Minibinder design against an Oscillospiraceae helix-turn-helix protein

An arginine on one of the target's helices marks this site: the starting binder lays a tyrosine against it and meets it with the backbone of a loop. The target is a helix-turn-helix protein from Oscillospiraceae, possibly a single domain of it, and the binder is a helical minibinder of 81 residues. All structures and binding outcomes here are computed, and none has been checked by experiment.

Target sequence: MRDLNKDFGAAVSEARRKLGLAQVGLAEELGKTDRSISDMENGKTTPKLDTVALFARRLGISVDAVIHDAPQGDVPFCVKQFFSGMSEEEASRYIRLCEDAQKLHEKT

Starting binder: GKAEIQERTTAIYMKGAKELEAAAEAATTKEAFLKTLFQVDDLADGFYNLFPNEEELSPSARELVSRMRALAAKLQKKINQ

In silico complex, binder last:
């Protein structure tokens, strides 16, 4: 079973580093301590939902991606909306249609 | 004992902190400041993991923590310039 606290903590660490933020700097912005940032990043705490939201908003983290063990970012919202609620079988048919159209276009 | 282990560990981490202070003084690019900053955070993470109860830290361990925090803050300021 995956440890979501460790996975979220790793996402926080990665996003913070990409923004060039020290743990003390992030802590100051969020009204927390650098030890609490360190503990969260290393999966030592179970943050409440409000805390998860606070970090996700500040750092641009997709919680959905963490839950599904997927890479952060980059699938456009319109793509997510189109496939929302579809069965895997139905989605696969659309994906196959798109792939066939793409191959036809590339030949022209 | 337990106090001796903390003292010896603190000395090792203090050497690391001083090496990172020297690297920060030698750094001339934003990339070098960032690299050093992340090394300071990694050093702090390691120390906090070994001694999670801040109330049980000796004076020398408290000084180490203070130095790491000050160095991180200094590096953050240089990165933001």

Binder helix 2 supplies most of the starting interface, with help from helix 3 and from the intervening loop, which meets that target arginine, Arg35. Each design mutates the parent, meaning the best binder so far.

Ala26Lys + Thr36Ile + Asn49Gln leaves computed binding about level, and the parent stays. Positions 26 and 36 make no steady target contact before or after. On helix 2, Gln49 still lies against target Lys44 but shifts its hydrogen bond from that lysine to target Asn42, apparently an even trade.

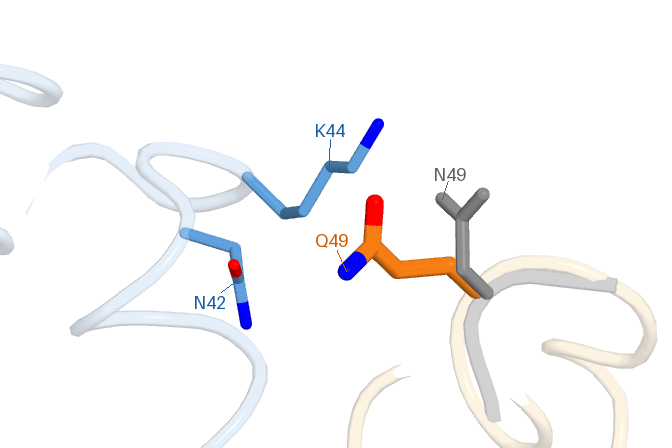
Asn49Gln beside target Asn42 and Lys44, with the old side chain gray, the new one orange and target residues blue. Throughout, dashed lines are the polar contacts of just the one model drawn; only those that persist from model to model count as bonds in the text.

Asp45His + Asn49Asp + Glu54Trp is a large predicted loss and is dropped. The parent's Asp45 hydrogen-bonds to target Gln23 and Ser38, its Asn49 bonds to target Lys44, and its Glu54 rests on target Arg35. The mutant cannot be placed reliably, so its contacts are unknown; histidine may be too bulky at 45.

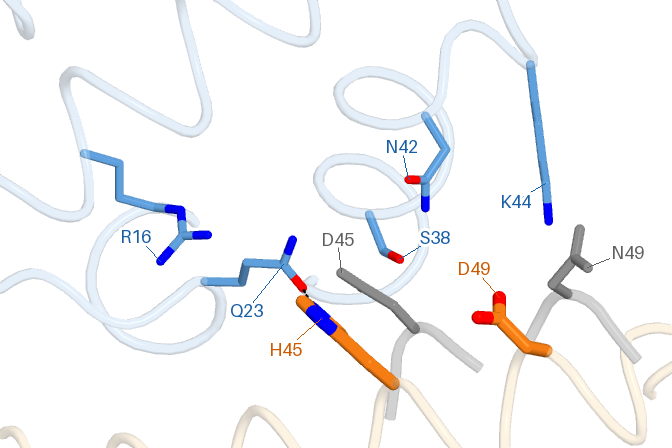
Asp45His + Asn49Asp with target Arg16, Gln23, Ser38, Asn42 and Lys44.

Asp45Thr + Arg69Glu ranks far lower, with no dependable binding mode. Arg69, on binder helix 3, forms a salt bridge with target Asp34 in the parent. Glutamate would set acid against acid, a plausible cause, although the branched threonine may also sit poorly in helix 2.

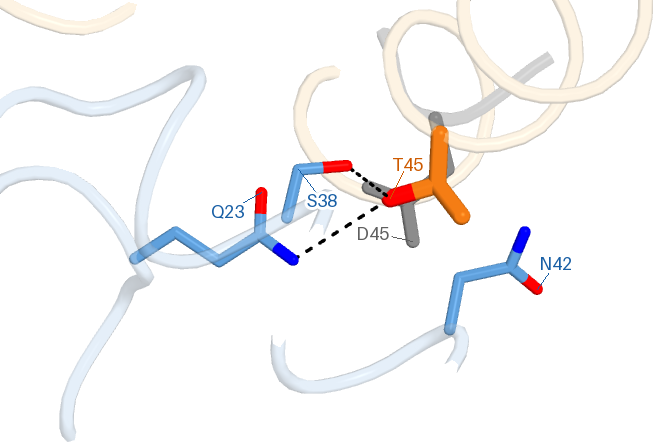
Asp45Thr with target Gln23, Ser38 and Asn42.

With Phe38Gly + Arg69Gln + Ala72Glu, the modelled interaction gets much weaker and its geometry uncertain. Glycine removes the ring lying against target Arg17, and glutamine removes the charge paired with target Asp34. Glutamate adds bulk and charge where alanine only grazes target Ala22 and Val24. Any of these could contribute.

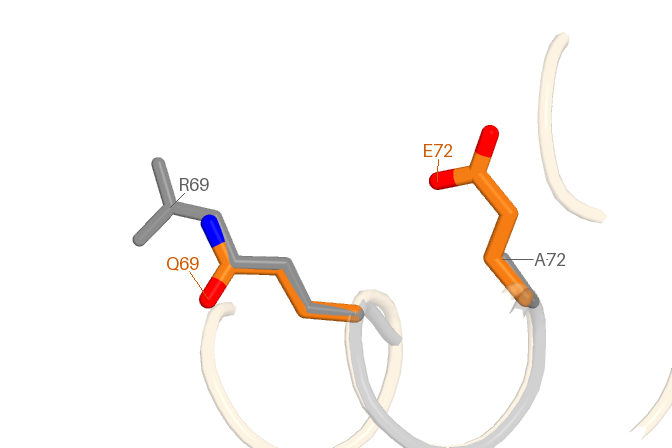
Arg69Gln + Ala72Glu, with the parent overlaid on the new pose and no target residue near enough to draw.

Tyr48Trp + Glu54Asp + Arg69Asn is expected to hurt badly. The parent's Tyr48 hydrogen-bonds to target Asp34 and leans on target Arg35 and Ser38. Tryptophan lacks its hydroxyl and asparagine lacks arginine's reach and charge, so the hold on target Asp34 probably suffers. No trustworthy complex emerges in which to judge the shorter acid at 54.

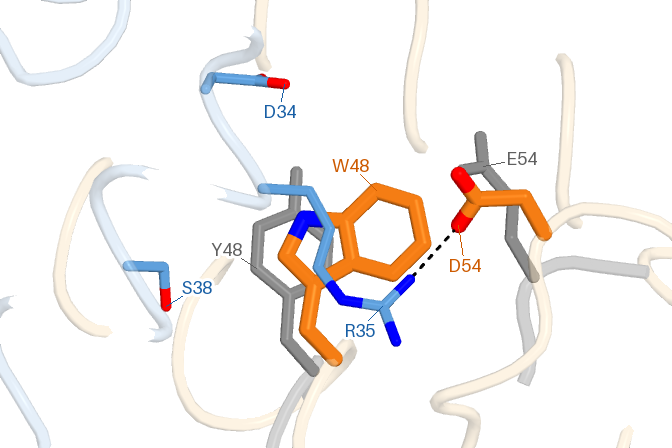
Tyr48Trp + Glu54Asp with target Asp34, Arg35 and Ser38.

Phe38Lys + Asp42Gln + Asp45Glu + Ile79Leu sends computed binding far down, leaving the pose in doubt. Target Arg17 loses both its aromatic neighbour and its salt-bridge partner and is offered a lysine, which would likely repel it. The acid at 45 also lengthens, while the replaced Ile79 only brushes target Gly20.

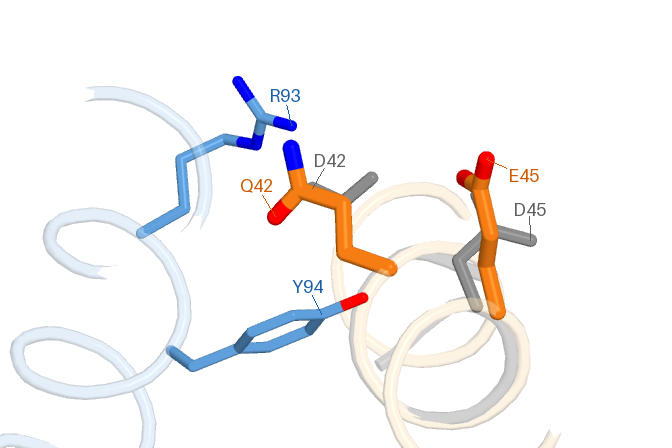
Asp45Glu + Asp42Gln near target Arg93 and Tyr94, with the parent overlaid on the new pose.

Asp42Ala + Glu54Arg brings a large predicted loss and no settled placement. Alanine cannot keep the salt bridge to target Arg17, and arginine at 54 would face target Arg35. Both mutations take an acid away from a target arginine, which suggests that charge matching matters here.

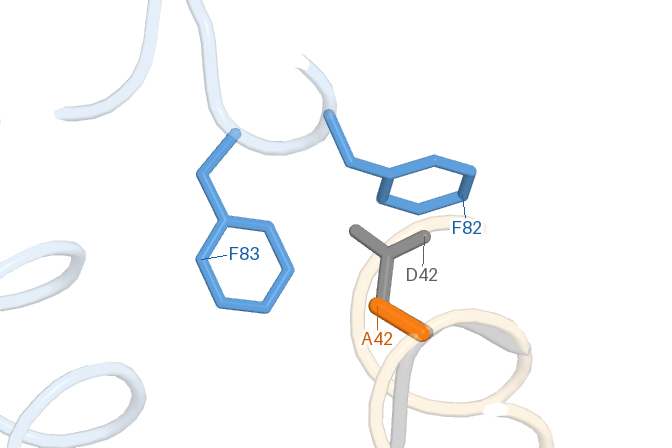
Asp42Ala near target Phe82 and Phe83, with the parent overlaid on the new pose.

Asp45Ser + Val65Ile + Ala73Leu ranks higher and becomes the parent. Ser45 keeps the hydrogen bond to target Ser38, loses the one to target Gln23 in this model, and removes a negative charge close to target Glu41. On helix 3, Leu73 packs against target Val24, which alanine hardly reaches; position 65 makes no steady contact. Elsewhere, binder Tyr48 settles against target Asp34 and binder Glu54 gains a salt bridge to target Arg35. Less repulsion and fuller hydrophobic packing are both plausible causes.

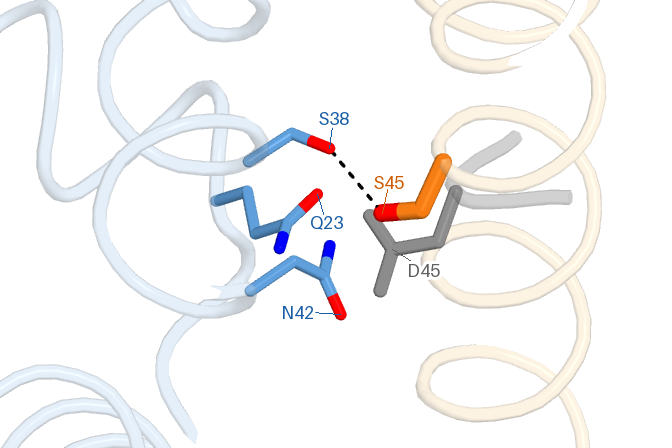
Asp45Ser with target Gln23, Ser38 and Asn42.

Asp41Thr + Asn49Ser + Ala72Val makes the modelled interaction far weaker, with no reliable pose. In helix 2, the parent's Asp41 pairs with target Arg16 and hydrogen-bonds to the backbone of target Gln23. Threonine cannot supply that charge, serine may fall short of target Lys44, and valine may crowd target Ala22 and Val24.

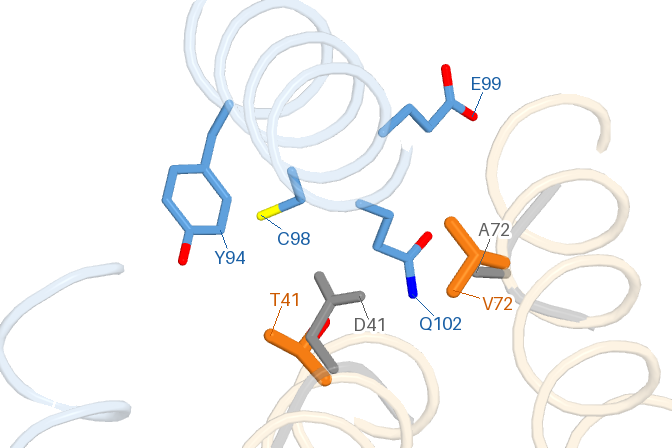
Asp41Thr + Ala72Val near target Tyr94, Cys98, Glu99 and Gln102, with the parent overlaid on the new pose.

Leu34Lys + Glu54Asp is a predicted gain and is carried forward. The leucine on helix 2 rests on target Gly20, whereas lysine only skims target Arg17, Lys18 and Gly20. Asp54 retains the packing and salt bridge with target Arg35, and a hydrogen bond to the target's Gly20 backbone passes from binder Gln76 to Asn80. The shorter acid may be easier to hold in place, but the contacts do not clearly explain the gain.

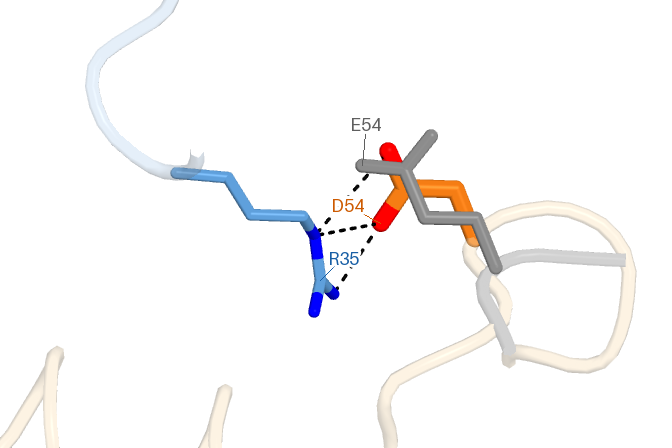
Glu54Asp with target Arg35.

Lys15Ala + Asn80Lys ranks about the same and is not kept. Position 15, on helix 1, has no steady target contact either way. Lys80 swaps a hydrogen bond to the backbone of target Gly20 for one to that of target Leu19, seemingly of similar value.

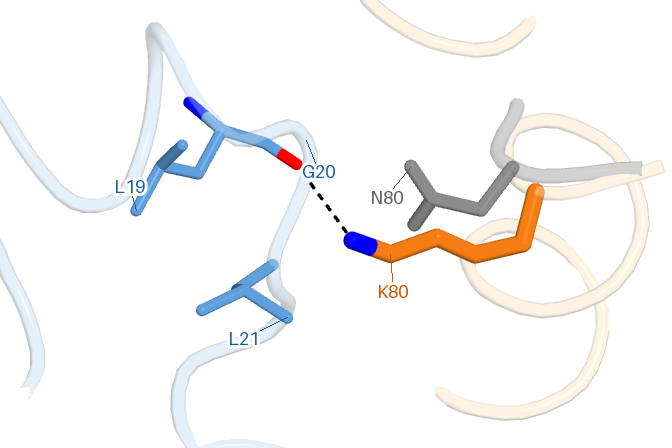
Asn80Lys with target Leu19, Gly20 and Leu21.

With Lys34Glu + Tyr48Thr, computed binding drops steeply and the binder's position becomes uncertain. Threonine is probably too short to span target Asp34 and Arg35 as tyrosine does. The charge reversal affects a residue with only light contacts, but its share cannot be separated.

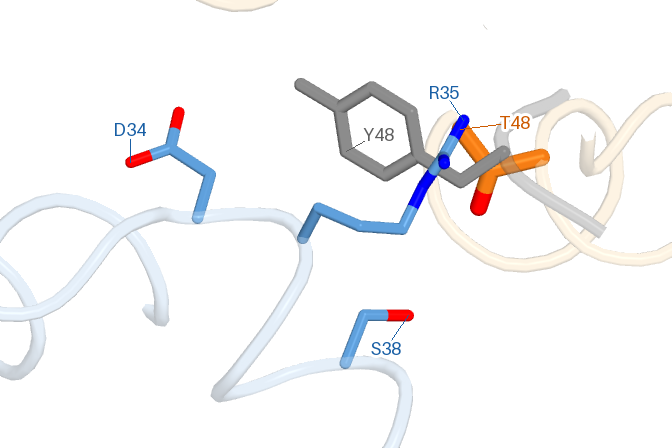
Tyr48Thr with target Asp34, Arg35 and Ser38.

Phe38Ser + Asp42Glu + Tyr48Val + Asp54Tyr ranks far lower and gives no credible complex. It removes the rings that meet target Arg17, Asp34 and Arg35, along with the loop acid paired with target Arg35. Keeping a negative charge at binder position 42 is evidently not enough.

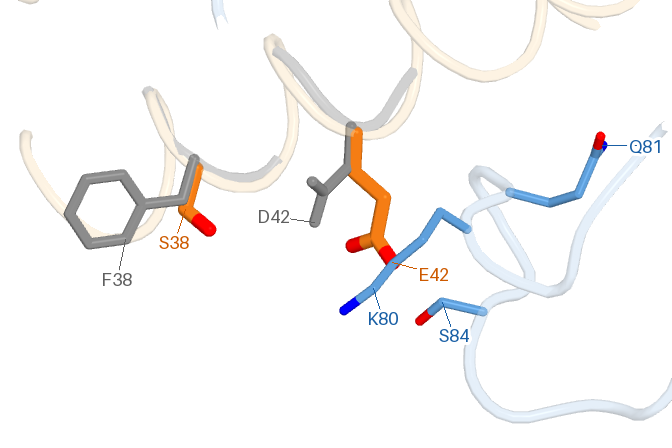
Asp42Glu + Phe38Ser near target Lys80, Gln81 and Ser84, with the parent overlaid on the new pose.

Lys34Asp + Leu37Tyr + Asp54Glu + Arg69Glu is expected to hurt greatly, and its pose is unresolved. The parent's Arg69 lies against target Val24 and pairs with target Asp34, so reversing its charge is again a suspect. Tyrosine may also be too large where leucine meets target Ala22, and the other mutations alter both positions changed in the most recent gain.

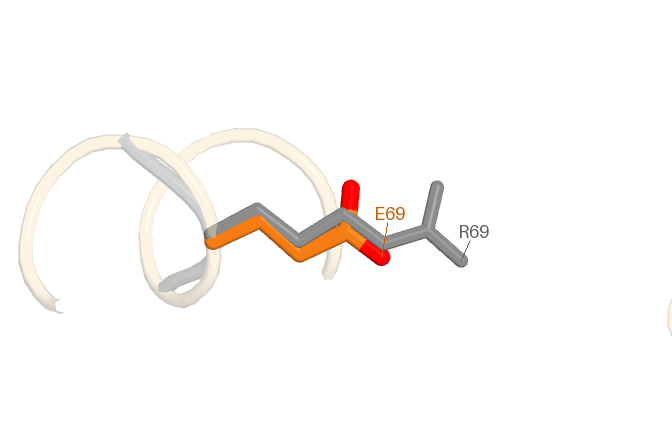
Arg69Glu, with the parent overlaid on the new pose and no target residue near enough to draw.

Gly1Ser + Asn49Gln makes little predicted difference, so the parent stays. The binder's first residue has no steady target contact. Gln49 replaces the hydrogen bond to target Lys44 with packing, suggesting that this bond is dispensable.

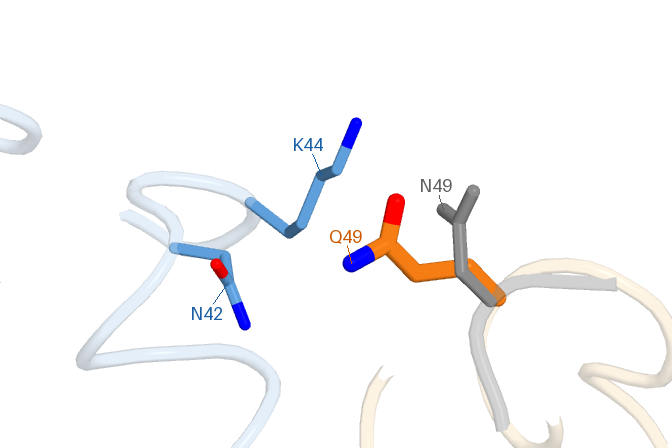
Asn49Gln with target Asn42 and Lys44.

Gly16Ala + Gln39Glu + Asn49Gln + Asn80Lys strengthens the modelled interaction and becomes the parent. Gln49 again rests against target Lys44 without the hydrogen bond, while Lys80 gives up the bond to target Gly20 and just brushes target Leu21. Both mutations appear earlier in designs that rank level, and positions 16 and 39 make no steady contact, so contacts do not explain the gain. Alanine in place of glycine may stabilise helix 1, but no design isolates it.

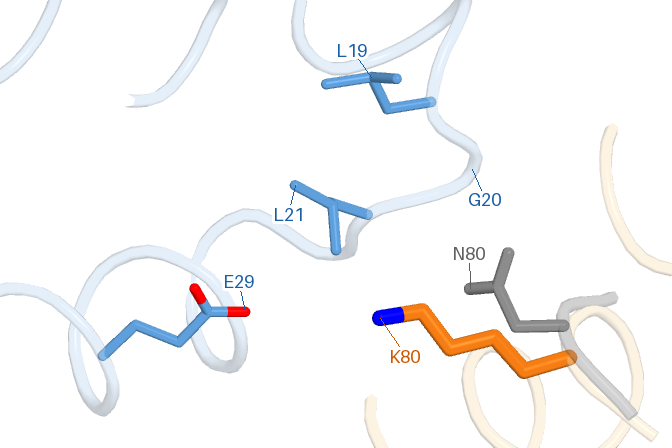
Asn80Lys with target Leu19, Gly20, Leu21 and Glu29.

Lys34Ile + Asp54Glu + Leu73Ala is a large predicted loss and is dropped. Ile34 loses the lysine's light contacts, while Glu54 keeps the salt bridge to target Arg35. The clearest change is at 73, where leucine packs against target Val24 and Glu28 and alanine scarcely reaches the valine. That lost packing probably matters, though the other mutations may contribute.

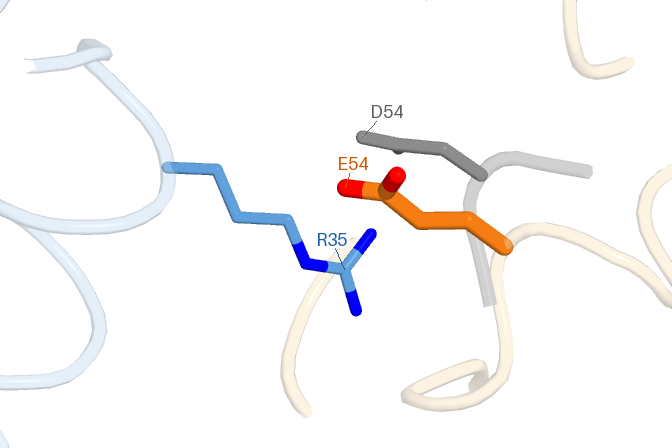
Asp54Glu with target Arg35.

The best design carries Gly16Ala + Leu34Lys + Gln39Glu + Asp45Ser + Asn49Gln + Glu54Asp + Val65Ile + Ala73Leu + Asn80Lys. It ranks far above the start and has a confidently predicted interface, in which Ser45 hydrogen-bonds to both target Gln23 and Ser38.

Final binder: GKAEIQERTTAIYMKAAKELEAAAEAATTKEAFKKTLFEVDDLASGFYQLFPNDEELSPSARELISRMRALALKLQKKIKQ

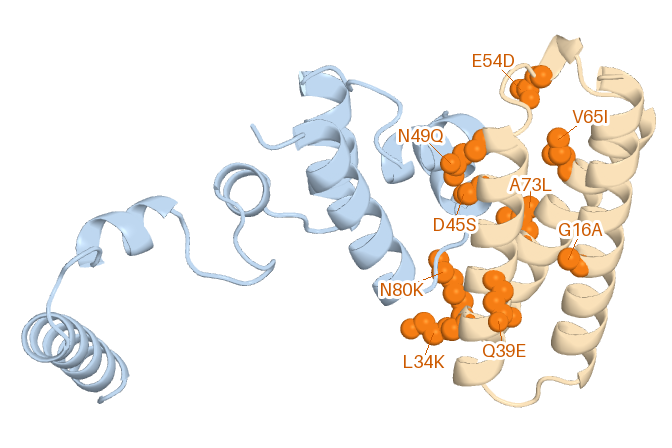
The final complex, with the target pale blue, the binder pale orange and side chains that differ from the start as orange spheres.

The predictions favor a binder that meets the target's arginines with acids: Asp41 for target Arg16, Asp42 for target Arg17 and Asp54 for target Arg35, which also bonds to the binder backbone at Phe51 and Pro52. They favor aromatic rings alongside, with Phe38 on target Arg17 and Tyr48 across target Asp34 and Arg35, and a long positive side chain, Arg69, opposite target Asp34. Leucines at 37 and 73 cover target Ala22 and Val24, Gln76 bonds to the backbone of target Ala22, and a small, neutral serine suits position 45. Binder positions 49 and 80 tolerate some polar exchanges.

The changes to avoid are removing or reversing the paired charges, replacing the aromatic rings, enlarging residue 45 and shrinking residue 73. Each appears only alongside other mutations, so these preferences are inferred from the pattern across designs.